# Mutating a nanobody against a GntR-type protein

We start with a nanobody that sits against the helices of an HTH gntR-type domain-containing protein from Actinomycetes, using all three CDR loops and part of its framework.

Here is the target: MLELILDGVVSPGERLTIDALAKRLRLSPTPVREALVQLERTGLVTREALKGYRVAPPLDRQQIEELFDARLVLETSAAERASAHTLELMDPLVRAEDQHAILGDRVIRAAAVGDVPVAVFREYFDADWAFHRVIFENCGNRFLLDLSESLSAHVHRMRQAVLRNHNDVAEALVEHGRIVSAFRSGVPGAATEAMRAHVLNVRSRAVDDASGDSGHDSGGEPVVAGSSL

And here is the starting nanobody: QVQLVESGGGLVQAGGSLRLSCAASGFPFEVKNMYWYRQAPGKEREWVAAITTTIPRAEYADSVKGRFTISRDNAKNTVYLQMNSLKPEDTAVYYCYVYNNDSYWGQGTQVTVSA

A model of the two together, with the target as the first chain:
Amino acid sequence: MLELILDGVVSPGERLTIDALAKRLRLSPTPVREALVQLERTGLVTREALKGYRVAPPLDRQQIEELFDARLVLETSAAERASAHTLELMDPLVRAEDQHAILGDRVIRAAAVGDVPVAVFREYFDADWAFHRVIFENCGNRFLLDLSESLSAHVHRMRQAVLRNHNDVAEALVEHGRIVSAFRSGVPGAATEAMRAHVLNVRSRAVDDASGDSGHDSGGEPVVAGSSL
Amino acid sequence: QVQLVESGGGLVQAGGSLRLSCAASGFPFEVKNMYWYRQAPGKEREWVAAITTTIPRAEYADSVKGRFTISRDNAKNTVYLQMNSLKPEDTAVYYCYVYNNDSYWGQGTQVTVSA
């Protein structure tokens, strides 16, 4: 189901029924029903009358900005609190960074020569959020961790709107590395500011992508980077 | 400007070895994953090897595992591909690649493996 939305086979706003979708996918109704329940929990579909579902529309610009306002509040607070727990934090954080880098590498190398499979993007985005989750798990506040689960569902929905654009991947790898270095440095406030910078950069990229053609091929064209070294 | 310059290609007999180099400039090399691709005549360009930055990890296409080794020298902004036990099917133009806000390719270096 998620892969179909990511591939653009199931359109935003489309009404789905279990029976019609099972027929399209050549599946029995039971696994389709289970998938729709999980997608409803994550906000990718909404239940409608007569046991139907509707694919959530893409987030518009205002909704993306509101999501990032919430991310700024929660994620910078979690990073600040996790700075007091670096002994417990650092090993799982570095492992999550490593997994994110492995899967980001697979996206980049596939994108260099063709279309990236939906499953590869999905695994990448799961690893990307898993990095953030480690910070919430180690911030010393279970209620911030609980709120992060609700936040995760909305972040996934936003990524649905930008999934066919891989511009974010290489930048996110660099930004996660800066967050890890900031935690390791022990400098007060460094991790909070590295997370703030990362979330604001992702916001900027997400707003730009929402304005553009989501089906655009990113191959081959030379582009001068905005910074010189 | 981002620049990638490959070198080290040439003609070699099957079973031989070559080491390719890719000199990089114009981007923060030490924080970017680096890649080797190749393109044989009449075929599509294919990924060969990758090396990451944060925890250095090398990954390889199945066709070259155990024969090729990718490495990097961040002090020299250079990526290497050590190619051992070369086979005629390794004959291709080899390209260095990086993604830095866009895709950048080197001009390529020819590797020819004679039977």
């Amino acid at each position: 189901m998620l892969e179909l939305i990511l591939d653009g086979v199931v359109s935003p706003g489309e009404r789905l029924t279990i029976d019609a979708l099972a027929k399209r996918l050549r599946l029995s109704p039971t696994p389709v029903r289970e998938a729709l329940v999980q997608l409803e929990r994550t906000g990718l579909v909404t239940r409608e009358a007569l046991k139907g579902y509707r694919v959530a529309p893409p987030l518009d610009r205002q909704q993306i900005e509101e999501l990032f306002d919430a991310r700024l509040v929660l994620e910078t607070s979690a990073a600040e609190r996790a700075s007091a727990h670096t002994l417990e934090l650092m090993d799982p954080l570095v492992r999550a960074e490593d997994q994110h880098a492995i899967l980001g590498d697979r996206v980049i190398r596939a994108a260099a020569v063709g279309d990236v499979p939906v499953a590869v993007f999905r695994e990448y985005f799961d690893a990307d959020w898993a990095f953030h989750r480690v910070i919430f798990e180690n911030c010393g506040n279970r209620f911030l961790l609980d709120l992060s689960e609700s936040l995760s569902a909305h972040v996934h929905r936003m990524r649905q709107a930008v999934l066919r654009n891989h511009n974010d991947v290489a930048e996110a790898l660099v930004e996660h590395g800066r967050i890890v270095s900031a935690f390791r440095s022990g400098v007060p406030g460094a991790a909070t500011e590295a997370m703030r910078a990362h979330v604001l950069n992702v916001r900027s990229r997400a707003v730009d992508d929402a304005s553009g053609d989501s089906g655009h091929d990113s191959g081959g064209e030379p582009v001068v980077a905005g910074s010189s070294l | 400007q981002v620049q990638l310059v490959e070198s080290g290609g040439g003609l070699v007999q099957a079973g031989g070895s070559l080491r390719l180099s890719c000199a990089a400039s114009g981007f923060p090399f030490e924080v970017k994953n680096m890649y080797w691709y190749r393109q044989a005549p009449g075929k599509e360009r294919e990924w060969v090897a990758a090396i990451t930055t944060t925890i250095p990890r090398a990954e390889y296409a199945d066709s070259v595992k155990g024969r090729f080794t990718i490495s990097r020298d961040n002090a020299k902004n250079t990526v290497y591909l050590q190619m051992n036990s070369l086979k005629p099917e390794d004959t291709a133009v080899y390209y260095c690649y990086v993604y830095n806000n866009d895709s950048y390719w080197g001009q390529g270096t020819q590797v020819t493996v004679s039977a």

Every structure and outcome you will see is computed, not measured in an experiment. Numbering is sequential along each chain, with no antibody scheme.

At the centre, the nanobody's Tyr35 hydrogen-bonds to target Asp105. Its Tyr37, Arg45, Trp47, Tyr97 and Trp105 together cover target Arg109, Ala112 and Val113. Around them, its Lys32, Arg57 and Glu59 form salt bridges with target Glu171, Asp98 and Arg109, respectively.

In each round, a script mutates the incumbent, our best nanobody so far, and we compare the two.

## 1. Tyr35Phe + Asn101Lys

Tyr35, in CDR1, bonds to target Asp105 and rests against Ile108 and Arg109, while Asn101, in CDR3, grazes target Glu171. The pair is predicted to diminish binding sharply, and no reliable pose emerges. Keeping the ring without its hydroxyl may leave the target's aspartate covered but unpartnered, though the lysine could also contribute.

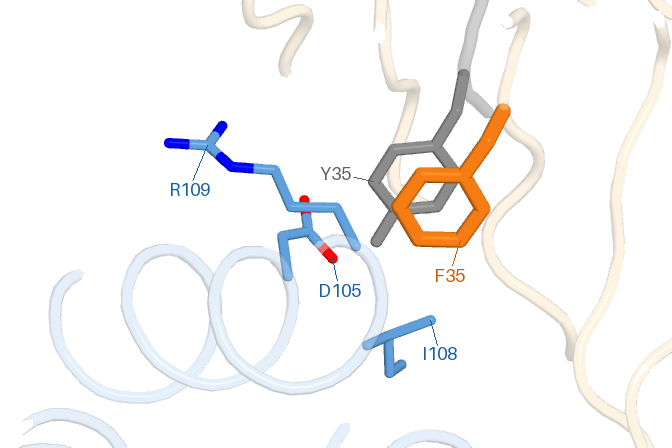
Tyr35Phe beside target Asp105, Ile108 and Arg109, with the old side chain gray, the new one orange and target residues blue. In every panel, a dashed line is a polar contact in that particular model; the text goes by what most predictions agree on, which may be fewer bonds.

## 2. Val31Asp + Asn33Ile

Both positions are in CDR1: Val31 leans on target Val174, and Asn33 brushes target Asp105 and Leu173. The predicted effect is negative, and the model cannot place the variant with confidence. Plausibly, a charge against valine or a greasy group beside aspartate is a poor match.

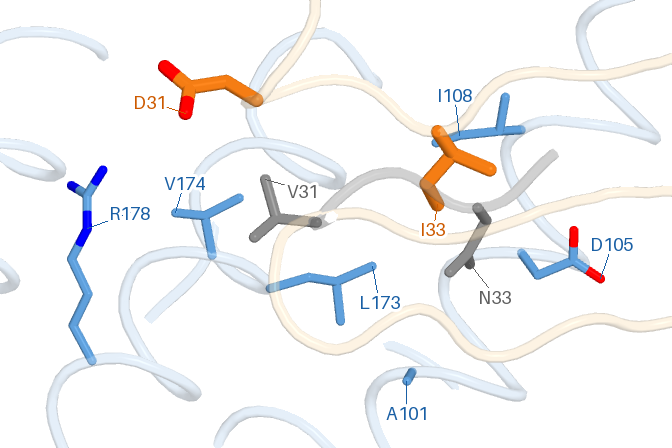
Val31Asp + Asn33Ile near target Asp105, Leu173 and Val174.

## 3. Tyr35His + Ala50Val

We return to Tyr35 and its bond to target Asp105, which Ala50 in CDR2 only just reaches. By the model, this variant is far less likely to bind, and its pose is uncertain. The shorter histidine may fall short of the aspartate, or valine may crowd it.

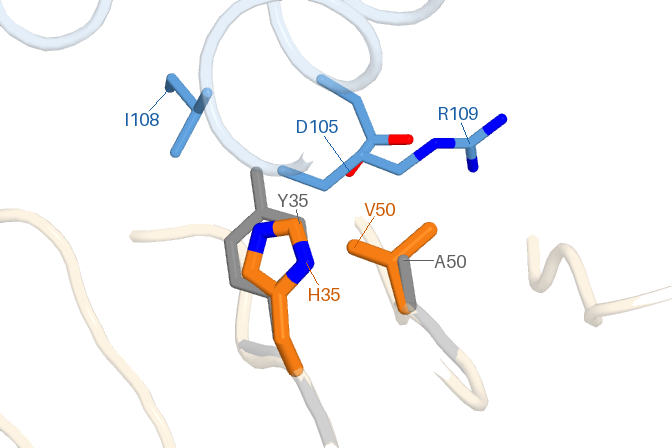
Tyr35His + Ala50Val, overlaid on the incumbent's pose, with target Asp105, Ile108 and Arg109.

## 4. Asp102Gly

Asp102 sits in CDR3 without any lasting hold on the target. The mutation is predicted to boost binding, giving us a new incumbent. Glycine makes no stable contact either, so contacts don't explain the gain. Perhaps it relaxes the loop, or removes repulsion from the target's nearby Asp217 and Glu221.

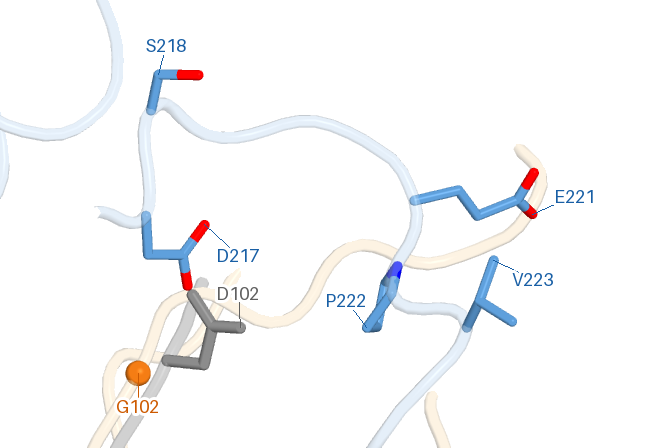
Asp102Gly near target Asp217, Ser218 and Glu221.

## 5. Tyr99Lys

Tyr99, in CDR3, lies against target His166, Asn167 and Ala170, hydrogen-bonding to the asparagine. The predicted effect is strongly negative, with no dependable pose. This lone mutation suggests that a positive charge is costly in this partly nonpolar spot, perhaps more so than losing the ring.

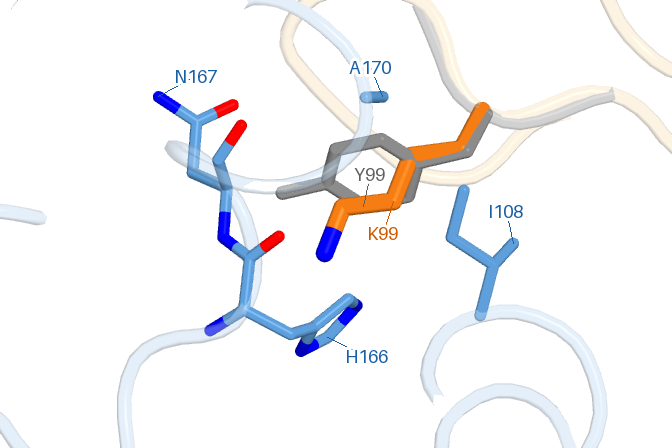
Tyr99Lys, overlaid on the incumbent's pose, with target Ile108, His166, Asn167 and Ala170.

## 6. Tyr97Leu + Ser103Ala

Also in CDR3, Tyr97 covers target Ala112, while Ser103 has no regular partner. Together the mutations are predicted to diminish binding greatly, leaving the pose unresolved. Leucine may be too small to cover the alanine as a ring does, but we cannot separate the two changes.

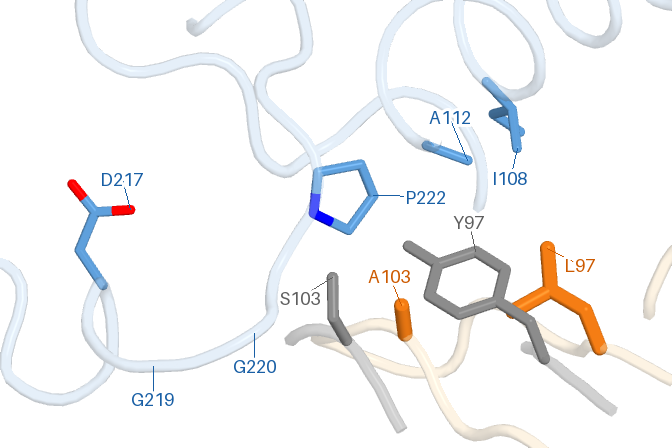
Tyr97Leu + Ser103Ala near target Ile108, Ala112 and Pro222.

## 7. Thr54Leu

Thr54, in CDR2, rests on target Glu97. With leucine here, the nanobody is less likely to bind, by the model. The new side chain meets target Val174 and Gly177 instead, and this nonpolar contact apparently fails to repay what the small, polar threonine offers.

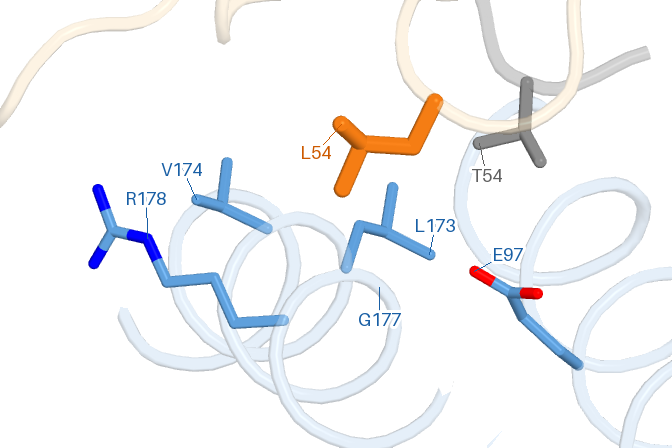
Thr54Leu among target Glu97, Val174 and Gly177.

## 8. Asn33His + Asn101Arg

Asn33 makes only glancing contact with target Asp105 and Leu173, as does Asn101 with target Glu171. The predicted effect is positive, and both mutations join the incumbent.

His33 now presses against target Ala101, Asp105 and Leu173, and hydrogen-bonds to the aspartate. Arg101 skims target Asn167 and Glu171, while the nanobody's Ile55 lets go of target Asp98. A polar ring that can both pack and bond seems well suited here, although the arginine's charge may share the credit.

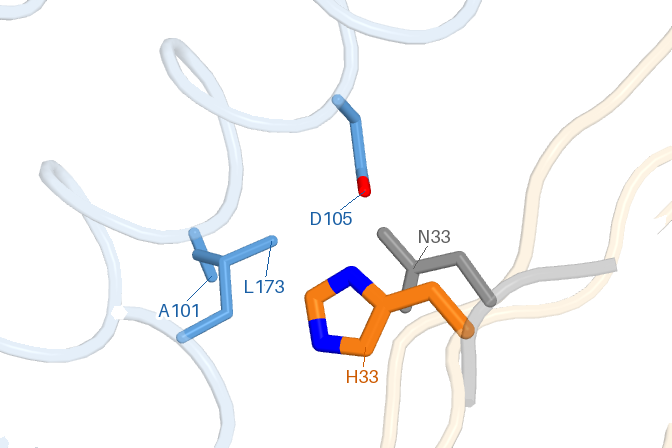
Asn33His with target Ala101, Asp105 and Leu173.

## 9. Tyr35Trp + Tyr104Thr

Tyr35 still engages target Asp105, Ile108 and Arg109, whereas Tyr104, in CDR3, has no consistent contact. This variant is much less likely to bind, by the model, and finds no convincing pose. Tryptophan may be too bulky for the site, though Tyr104 could also matter to the loop's shape.

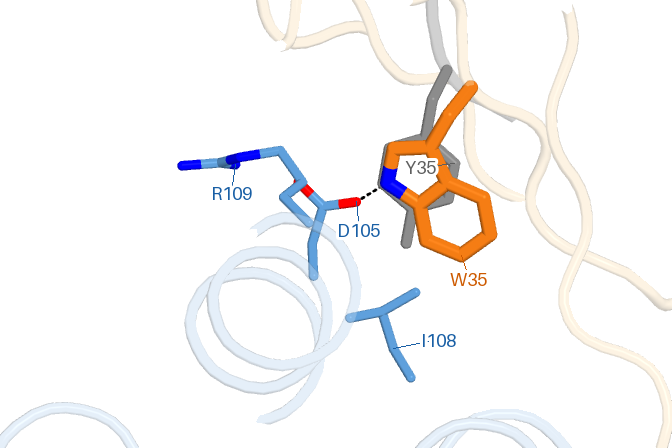
Tyr35Trp against target Asp105, Ile108 and Arg109.

## 10. Tyr35Phe + Glu59Tyr

Along with Tyr35 at target Asp105, this round changes Glu59 in CDR2, which forms salt bridges with target Arg106 and Arg109. The predicted effect is heavily negative, and the placement is unreliable. Neither new side chain can reproduce the old polar interaction, so either could be responsible.

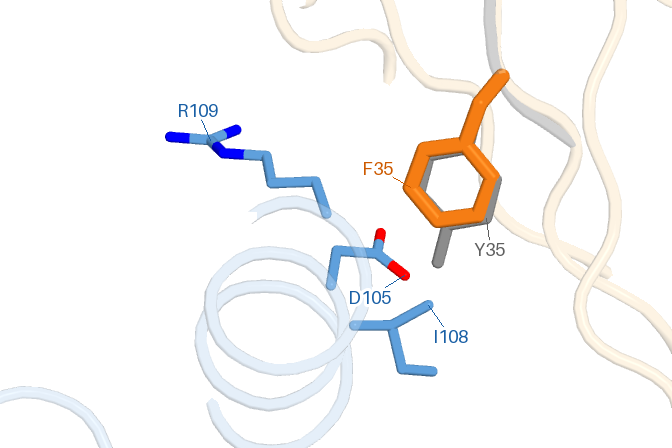
Tyr35Phe, overlaid on the incumbent's pose, with target Asp105, Ile108 and Arg109.

## 11. Thr52Phe + Thr53Gly

In CDR2, Thr52 just reaches target Asp105, and Thr53 holds nothing steadily. The pair is predicted to boost binding and is carried into the incumbent.

Phe52 lies across target Ala101, Ile102 and Asp105, while Gly53 stays free. The pose shifts, bringing the nanobody's Thr54 onto target Leu173 and its Ile55 onto target Asp98 and Ala101. The ring probably covers an underused nonpolar patch, and glycine may let the loop adjust, but neither is tested alone.

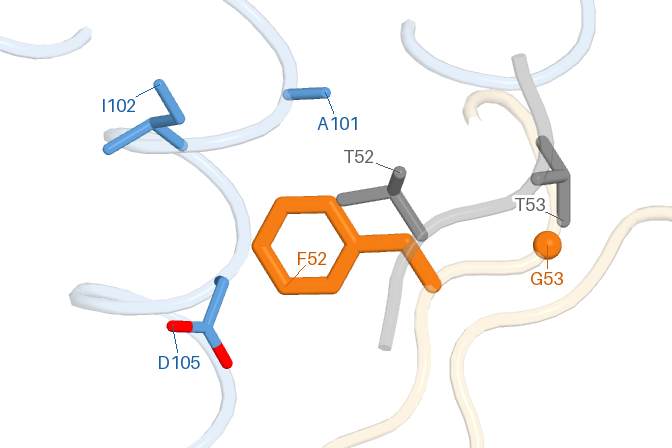
Thr52Phe + Thr53Gly beside target Ala101, Ile102 and Asp105.

## 12. Tyr99Leu + Asn100Leu

Tyr99 retains its bond to target Asn167 and its packing on His166 and Ala170, while neighbouring Asn100 grazes target Glu171. The predicted effect is about neutral, so the incumbent stays.

Leu99 settles on target Ile108 and His166, and Leu100 brushes Asn167 and Ala170. Elsewhere, the nanobody's Tyr35 gains packing on target Asp105, while its Tyr37 and Trp105 lose packing on target Arg109 and Val113, respectively. The ring at 99 appears replaceable when the substitute is uncharged.

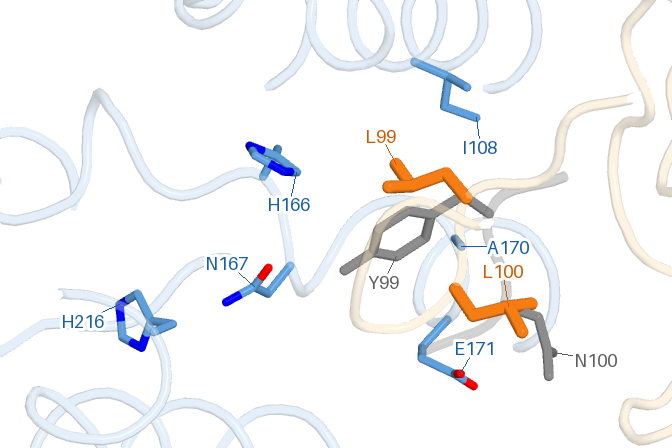
Tyr99Leu + Asn100Leu near target Ile108, His166, Asn167 and Ala170.

## 13. Ser103Asn

Ser103 has no persistent contact with the target. By the model, the variant is about as likely to bind, and we keep the incumbent. Asparagine only skims target Ala112, presumably too lightly to matter.

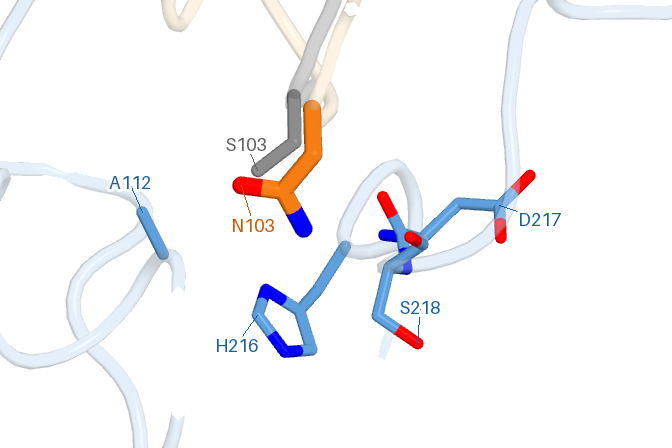
Ser103Asn near target Ala112, His216 and Asp217.

## 14. Phe29Val + Glu30Tyr

Neither of these CDR1 residues regularly touches the target. Predicted binding is essentially unchanged, and the incumbent stands. The replacements stay clear too. The nanobody's His33 gains a bond to the backbone of target Ala101, perhaps offsetting lost packing of its Val31 on target Val174 and its Tyr99 on target Ala170.

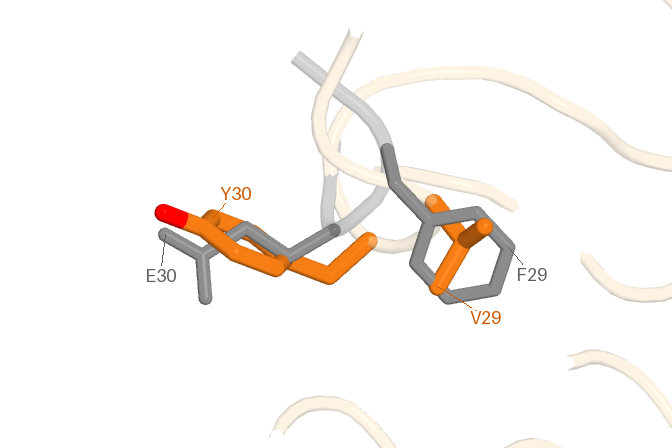
Phe29Val + Glu30Tyr, with no target residue close enough to draw.

## 15. Tyr35Phe + Tyr97Leu

Here Tyr35 bonds to target Asp105, and Tyr97 covers target Ala112. The combination is predicted to diminish binding severely, with no trustworthy pose. Each mutation has already appeared with other partners and the same result, which casts suspicion on both without isolating either.

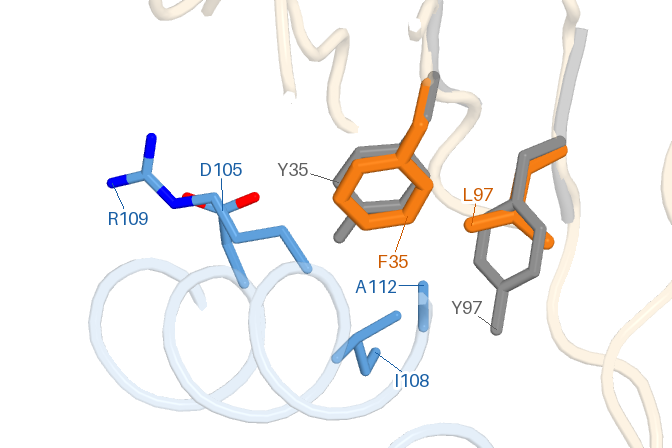
Tyr35Phe + Tyr97Leu, overlaid on the incumbent's pose, with target Asp105, Ile108, Arg109 and Ala112.

## 16. Tyr35Leu + Tyr99Ser

Both tyrosines make hydrogen bonds, Tyr35 to target Asp105 and Tyr99 to target Asn167. The predicted effect is roughly neutral, leaving the incumbent in place.

Leu35 keeps the packing on target Ile108 and Arg109, and Ser99 touches Ile108. The nanobody's His33 picks up target Ala101 and a bond to Asp105, its Arg101 backbone bonds to target Glu171, and its Tyr37 loses packing on target Arg109. So the hydroxyl at 35 is dispensable here, possibly because histidine takes over and leucine fits where other rings may not.

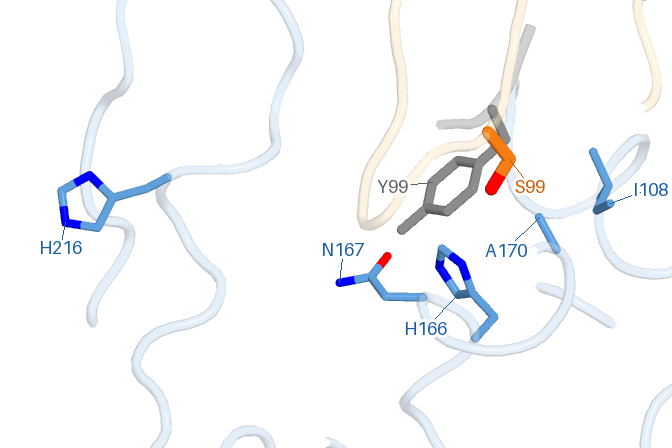
Tyr99Ser near target Ile108, His166, Asn167 and Ala170.

## What this target wants

The best design comes from round 11 and carries Asn33His + Thr52Phe + Thr53Gly + Asn101Arg + Asp102Gly. By the model, it is far more likely to bind than the start, with a confident interface.

Its sequence is: QVQLVESGGGLVQAGGSLRLSCAASGFPFEVKHMYWYRQAPGKEREWVAAIFGTIPRAEYADSVKGRFTISRDNAKNTVYLQMNSLKPEDTAVYYCYVYNRGSYWGQGTQVTVSA

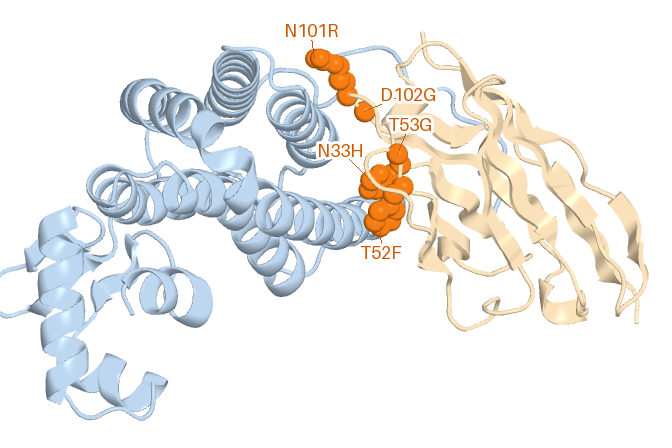
The final complex, with the target pale blue, the nanobody pale orange and the mutated side chains as orange spheres.

The predictions favor a polar partner for target Asp105, offered by the nanobody's Tyr35 or His33, and an aromatic residue at 52 over target Ala101 and Ile102. They favor keeping the nanobody's Tyr37, Trp47, Tyr97 and Trp105 across target Arg109, Ala112 and Val113, although only Tyr97 is varied. Target Glu171 is met by positive side chains, Lys32 and Arg101, both forming salt bridges in the final model.

In the nanobody's loops, the favored designs have valine at 31, threonine at 54 and glycine at 53 and 102. Position 99 accepts uncharged replacements in the pairs tried, and 29, 30 and 103 look tolerant.

The clearest things to avoid are lysine at 99 and leucine at 54, each predicted to diminish binding on its own. On the weaker evidence of paired mutations, the predictions also disfavor other rings at 35, leucine at 97, aspartate at 31, isoleucine at 33 and tyrosine at 59.